The target was a polymerase beta nucleotidyltransferase domain-containing protein from Bacillota, and the sequence used may represent one domain of it.

Target sequence: MQPELNINAVVEYLKEQTDLAAAYLFGSFARSRARRNSDVDIAILFSQPDGDKFARFERRLDLEIALEKVVRRPVQVVDLETASPVLQRQVRKYGILLLEKDHRRRVEFDVRSRRHYFDMQRVYRLRNEAILKTLGD

The starting design was an 88-residue minibinder: GVSKEEIRSLFDKVGEKLKARQEREGDKYLKEDLAKVRKAFDAAAEEDSREGMRIALLALLVLYEEYYPDDNSPDSKAARAVMKRLKQ

Predicted starting complex, target first:
Amino acid sequence: MQPELNINAVVEYLKEQTDLAAAYLFGSFARSRARRNSDVDIAILFSQPDGDKFARFERRLDLEIALEKVVRRPVQVVDLETASPVLQRQVRKYGILLLEKDHRRRVEFDVRSRRHYFDMQRVYRLRNEAILKTLGD
Amino acid sequence: GVSKEEIRSLFDKVGEKLKARQEREGDKYLKEDLAKVRKAFDAAAEEDSREGMRIALLALLVLYEEYYPDDNSPDSKAARAVMKRLKQ
């Protein structure tokens, strides 16, 4: 039996947080492929796009520690704003939206993330073409 | 700069995260490393040494990165960014 995840309790905890614009479930639980030892993967978008990195890191740990008590299993919380373009795209396309407190902030992030991903794909294509020419020799 | 209170707060939270993992997985090496870092931190705190506490926190963050690599951004590490902040 796939391990149970109390989504309602997760959402209720996240709703009480005043500094979140949005949150997503992603990873194995979002794909219905969770196993007994699977971590719960949560991506968050802070209400403010900028913040002190020390404070943001500590805040993510606060959320992880609290959510681990809620779900009784390991939790990883990712700051979606600073995540890789690949992960941002995966969350954007395949993540399950758990909470949206600031629709405008989320849409603005979505637009920026898509543009950044597209720009990085162009760079990756140029690099891969160079690698393929090297390997083709 | 980062105050002694901020250093202690983050040290305790990172320590709690790693300790929970150590207990869940039974990792003897993590247990030993955590004990060494905690001892160093406690000694520095007893001496009211911000520098010693900062060094212990840096050591704990290096340990944290080993067990929680930032797979979300291979070219950017959250713990590394915090460590950079602590070195200023």

The site lay mainly along a target helix, where hydrophobic F54, F57, L61 and I65 ran beside acidic E58, D62, E64 and E68, with D52, P74 and V75 nearby. Nothing was measured in the laboratory; all structures and outcomes here are computed predictions.

The binder laid helix 1 along this site, with L10 against the target's phenylalanines and K13 and K17 paired with its acids. Binder helices 3 and 4 added further packing around the phenylalanines.

The first design combined K13N, E16L and L61A, and was far less likely to bind than the start, by the model. Binder K13 had formed salt bridges with target E58 and D62, binder E16 had rested on target I65, and binder L61, in helix 3, had touched target F57. Asparagine has no charge and alanine offers little surface, so both pairing and packing may have suffered. No reliable pose emerged, and the mutations were dropped.

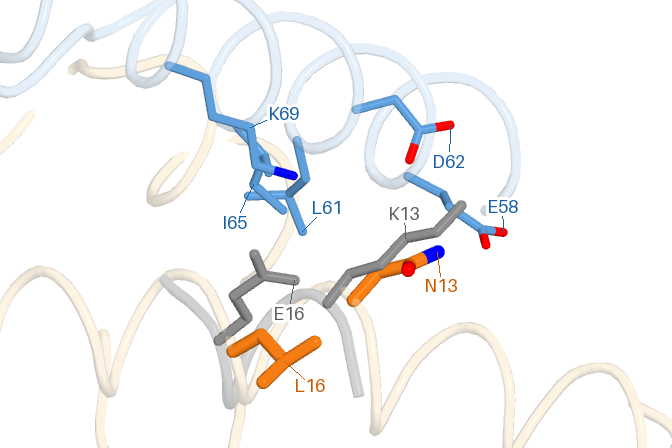
K13N and E16L laid onto the earlier pose near target E58, D62 and I65, with old side chains gray, new ones orange and target residues blue. In every panel, a dashed line is a polar contact in that particular model; the discussion ignores those that don't recur across predictions.

A20L, alone in helix 1, made computed binding go up. The alanine had made no lasting contact, whereas the leucine reached target I65 and E68. Its longer, nonpolar side chain probably suited the isoleucine and the carbon stem of the glutamate. Other parts of the helix gained too: binder V14 and K17 now lay against target L61, and binder R24 formed a salt bridge with target E68. This became the best design so far, and L20 was carried forward.

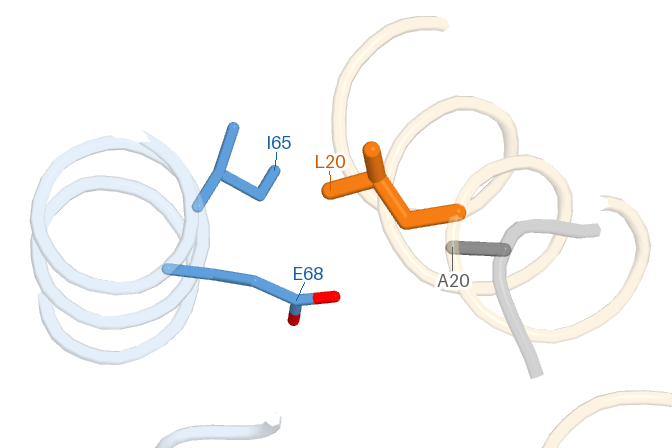
A20L beside target I65 and E68.

With E6P and K17T, the next design came out far behind the A20L design in the prediction. Binder E6 had leaned on target F54. Binder K17 had stretched across target L61, E64 and I65, pairing its charge with E64 and hydrogen bonding to the backbone of target V75. Threonine is too short for that arrangement, and proline can disrupt a helix, so either could explain why the model found no dependable placement.

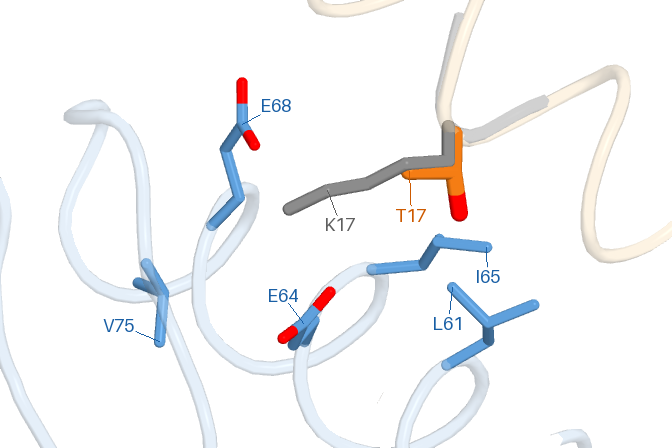
K17T overlaid on the earlier pose, with target L61, E64 and V75.

S9N, L10F and K17A, all in helix 1, were strongly disfavored by the calculation. Binder S9 had hydrogen bonded to target E58, and binder L10 had nestled among target F54, F57 and E58. Phenylalanine may have crowded that space, while alanine could supply neither the reach nor the charge of K17. The new pose was too uncertain to tell these explanations apart.

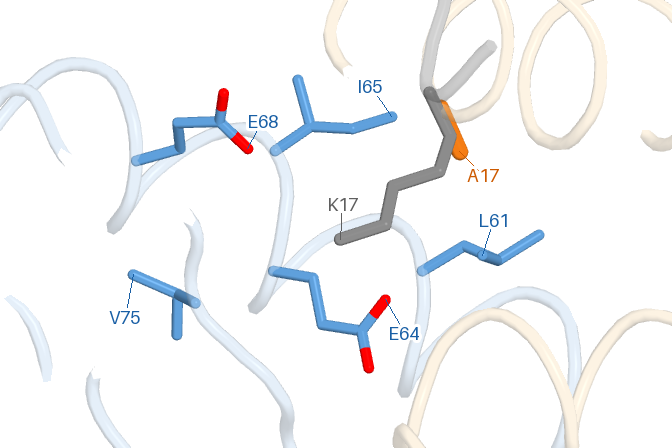
K17A on the earlier pose, facing target L61, E64 and V75.

After E6R, K17Y and L86F, computed binding fell sharply. Binder E6 and L86, the latter in helix 4, had both touched target F54, and their larger replacements may have fitted poorly around it. Tyrosine at binder position 17 offered a rigid, neutral ring where a flexible, charged chain had met target E64. The model could not settle on an interface.

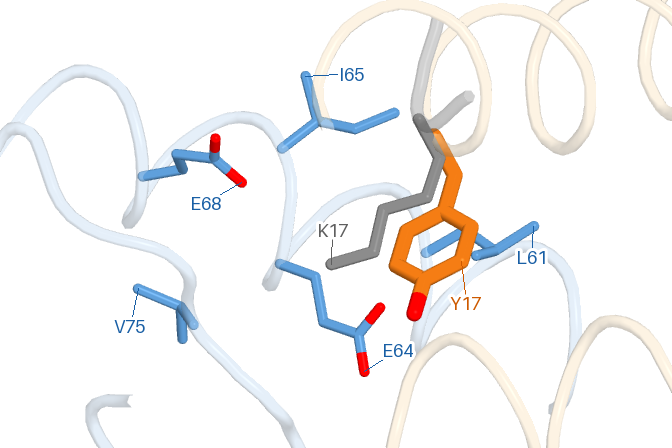
K17Y superimposed on the earlier pose, near target L61, E64 and I65.

D12E in helix 1 and V37I in helix 2 left the prediction about level with the best design so far. Each added one carbon while preserving the residue's character, and neither position held a steady contact with the target before or after. The pair was not kept.

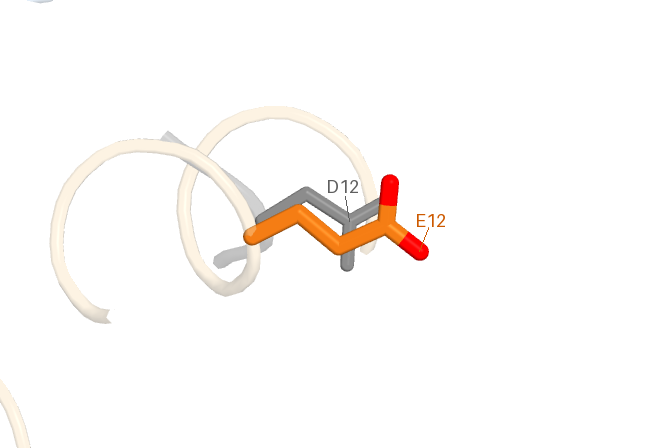
D12E, with no target residue near enough to draw.

A design with E51D and Y64F, both in helix 3, was about as likely to bind, by the model. Binder position 51 stayed out of the interface. Binder Y64 had packed against target F57 and L61, and the phenylalanine retained only the F57 contact. This suggested that the tyrosine hydroxyl contributed little. The A20L design remained the best so far.

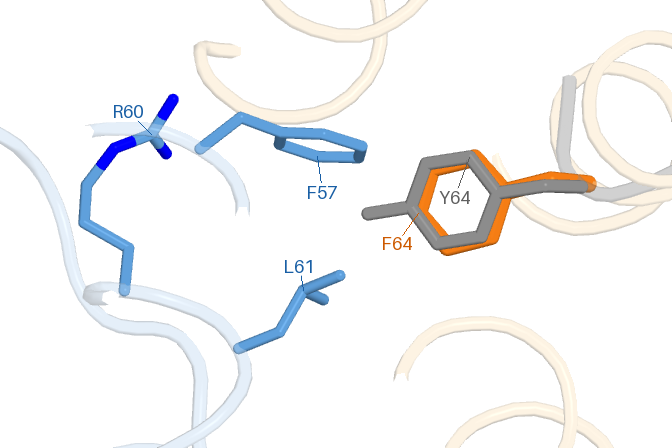
Y64F beside target F57, R60 and L61.

K17I with R85N put the design far behind in the prediction. Both mutations removed a positive charge that had been in a salt bridge, binder K17 with target E64 and binder R85, in helix 4, with target D52. R85 had also lain against target F54. Isoleucine is hydrophobic like the stem of lysine, but its side chain cannot hydrogen bond to target V75. Lost polar contacts were a plausible cause, although there was no trustworthy pose to inspect.

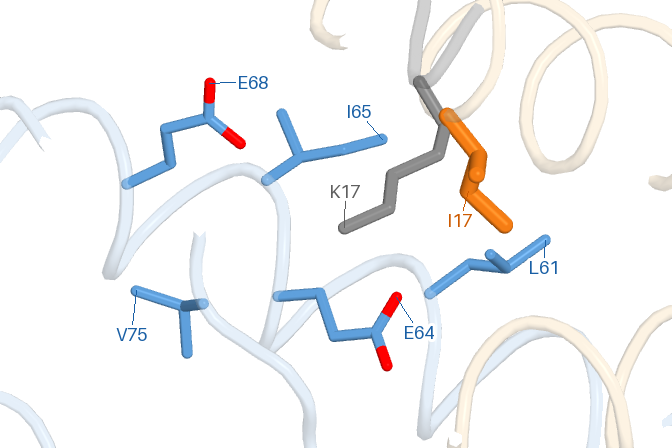
K17I placed on the earlier pose, with target L61, E64 and V75.

For K13R and V82K, computed binding was roughly unchanged. Binder K13 had paired with target E58 and D62, and binder V82, in helix 4, had sat against target F54 and F57. The binder now adopted a different pose, in which neither new residue made steady contact. The tie therefore did not show that the original interface tolerated these mutations, and they were not carried forward.

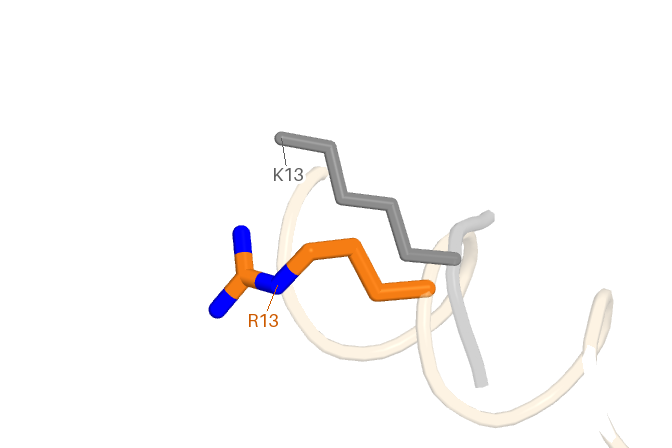
K13R with the old binder laid onto the new pose and no target residue within drawing range.

The calculation heavily disfavored S9Y with L61D. The small binder S9 had donated a hydrogen bond to target E58, a geometry that tyrosine would struggle to reproduce. Binder L61 had covered part of target F57, and burying a charged aspartate against that ring would probably be costly. The variant could not be placed with confidence.

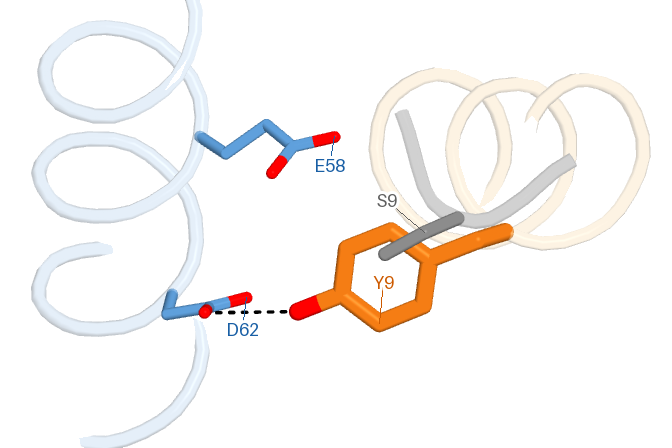
S9Y near target E58 and D62.

Introducing tyrosines through L10Y, K13Y and V82Y made the design much less likely to bind, by the model. Binder L10 and V82 had both fitted against target F54 and F57, where larger rings may have lacked room. K13Y also removed the charge that had paired with target E58 and D62. No convincing pose remained.

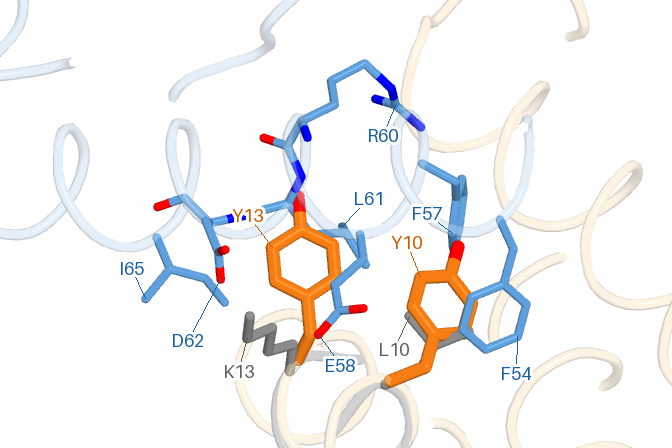
K13Y and L10Y overlaid on the earlier pose, with target F54, F57, E58 and D62.

V37I and A40S in helix 2, together with E51D in helix 3, came out ahead in the prediction. None of these positions touched the target consistently before or after, so the contacts did not explain the gain. V37I and E51D had each appeared in a design that tied, but A40S was never tried alone and could not be given the credit. All three joined L20 in the best design so far.

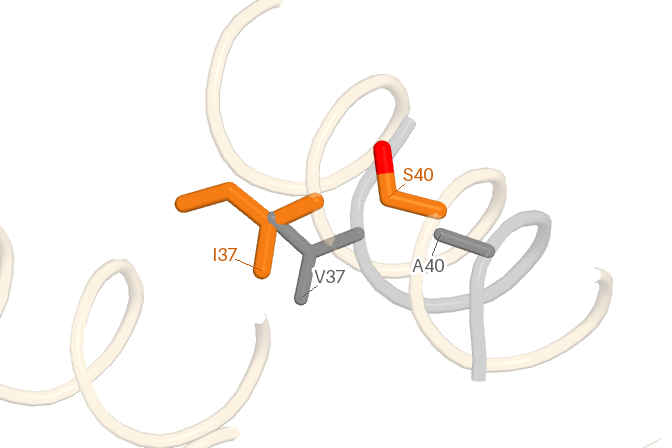
V37I and A40S, with no target residue close enough to show.

K17A, L20K and Y68W sent computed binding steeply down from that new level. Binder K17 had been pairing with target E64 and E68 and bonding to the V75 backbone, none of which alanine's side chain could do. L20K put a charge where leucine had packed against target I65 and E68, while binder Y68, in a loop, had made no regular contact. The helix 1 mutations seemed the likelier causes, but the pose was unresolved.

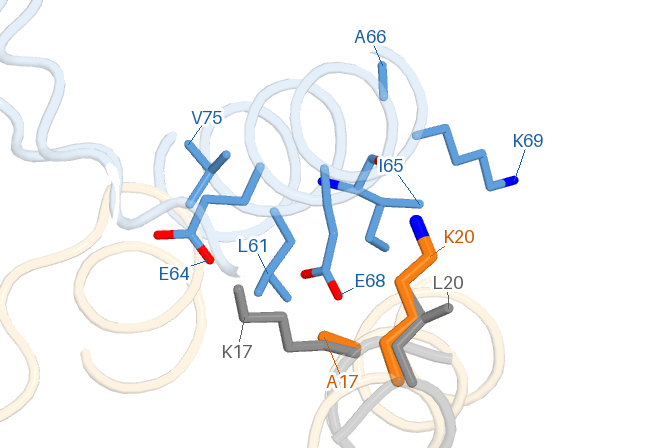
K17A and L20K on the earlier pose, beside target E64, I65, E68 and V75.

Y29K and A35E, both in helix 2, were favored by the calculation. Neither the old nor the new residues engaged the target steadily. Lysine and glutamate generally suit exposed helical surfaces, so an effect on the binder's own fold was conceivable, but the contacts offered no explanation. Both mutations were added to the best design so far.

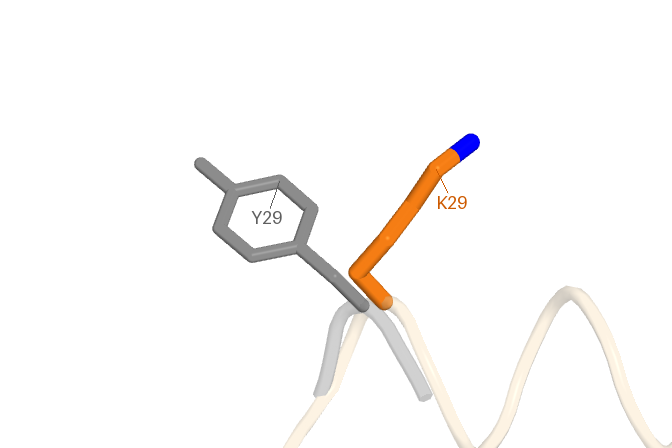
Y29K, with the target too distant to be drawn.

On its own, D33Q made no appreciable difference to computed binding. This helix 2 position had no stable target contact as either aspartate or glutamine, so its negative charge appeared to matter little. The mutation was not retained.

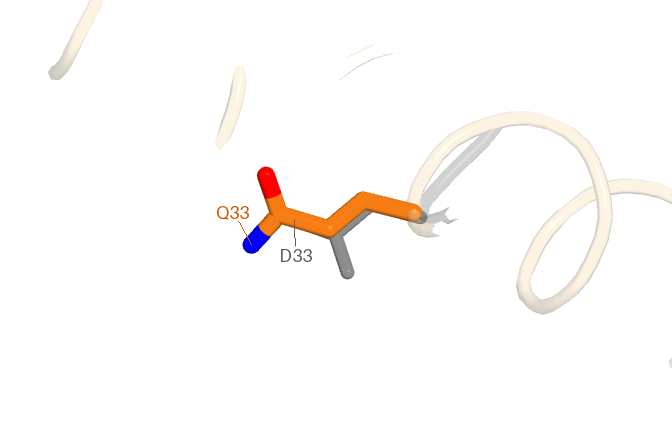
D33Q, with no target residue in drawing range.

Combining D33Q with Y64F came out about even with the best design so far in the prediction. Binder Q33 again stayed clear of the interface, and this time binder F64 kept the tyrosine's packing against both target F57 and L61. The aromatic ring again seemed sufficient without its hydroxyl, though neither mutation was adopted.

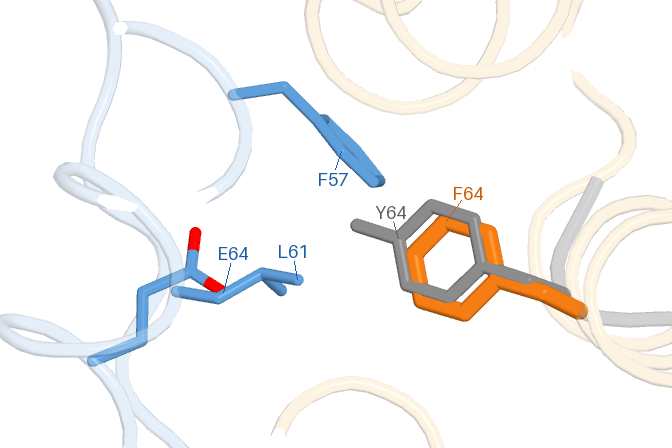
Y64F with target F57, L61 and E64.

E16W in helix 1, with the loop mutations D71T and P74S, gave a design less likely to bind, by the model. Binder W16 still touched target I65, binder position 71 remained out of contact, and binder S74 only grazed target T82 and A83. The pose shifted, however, separating binder V14 and K17 from target L61, and binder L20 from target I65. That packing had arrived with A20L, and its loss plausibly accounted for the decline.

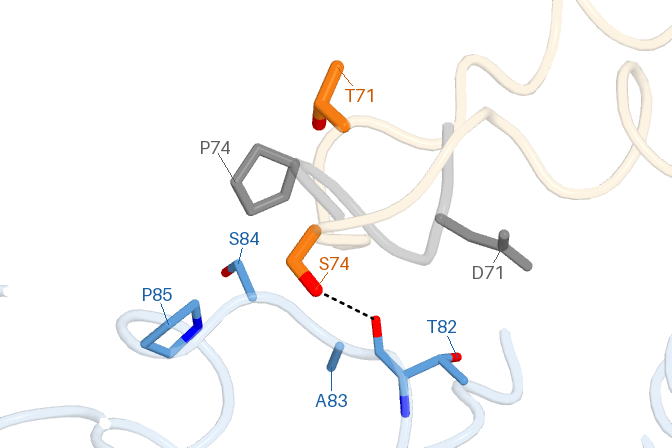
P74S and D71T near target T82, A83 and S84, with the old binder laid onto the new pose.

With K17N, R24V and A78Q, computed binding dropped a long way. Asparagine lacked the length and charge with which binder K17 had reached target E64 and V75. Binder R24 had paired with target E68 and rested on target P74, probably beyond the reach of valine. In helix 4, glutamine put a larger, polar group where binder A78 had sat against target F57. Any of these could have contributed, and the model gave no reliable arrangement.

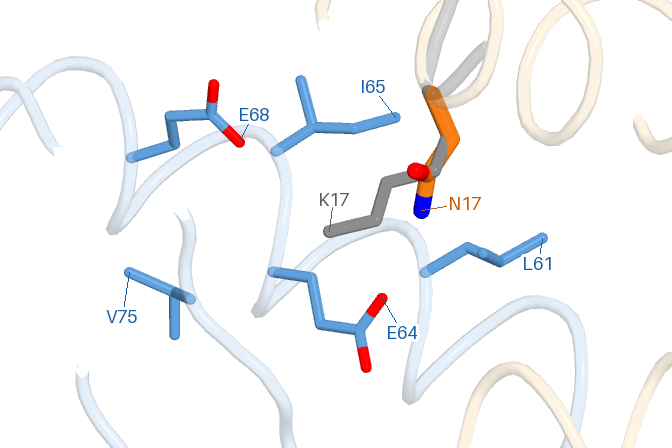
K17N superimposed on the earlier pose, near target L61, E64 and V75.

K13P, V14A and D75S finished far behind the best design so far in the prediction. Binder K13 lost its salt bridges to target E58 and D62, and binder position 14 lost its packing against target L61. Binder loop position 75 had no steady contact in either form. The binder took up a different pose, perhaps because proline distorted helix 1 as well as removing a charge.

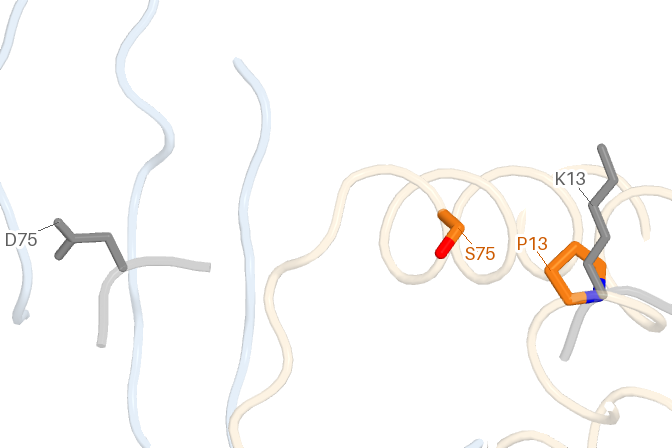
K13P and D75S with the old binder laid onto the new pose and no target residue near enough to draw.

The best design overall carried A20L, Y29K, A35E, V37I, A40S and E51D. It was far more likely to bind than the start, by the model, and its interface was predicted with confidence.

Final sequence: GVSKEEIRSLFDKVGEKLKLRQEREGDKKLKEDLEKIRKSFDAAAEEDSRDGMRIALLALLVLYEEYYPDDNSPDSKAARAVMKRLKQ

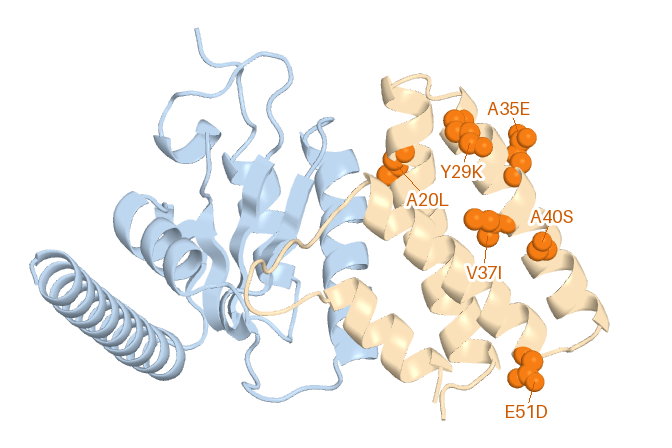
The final complex, with the target pale blue, the binder pale orange and the side chains that differ from the start as orange spheres.

For this target, the predictions favored a binder helix that covered the hydrophobic strip while offering positive charges to the acids beside it. Leucine at binder position 20, against target I65 and E68, was the only gain traced to a single mutation. The favored interface kept binder K13 for target E58 and D62, binder K17 for target L61, E64 and the V75 backbone, and binder R24 and R85 for target E68 and D52, respectively. Every design that replaced K17 fell far behind, though each carried other mutations too.

Around target F54 and F57, the predictions favored keeping the compact, nonpolar binder residues L10, L61, A78, A79, V82 and L86, with either tyrosine or phenylalanine at binder position 64. They disfavored combinations that put aromatic bulk at binder position 10, a small or acidic residue at binder position 61, or proline in helix 1, and those that pulled that helix away from target L61 and I65.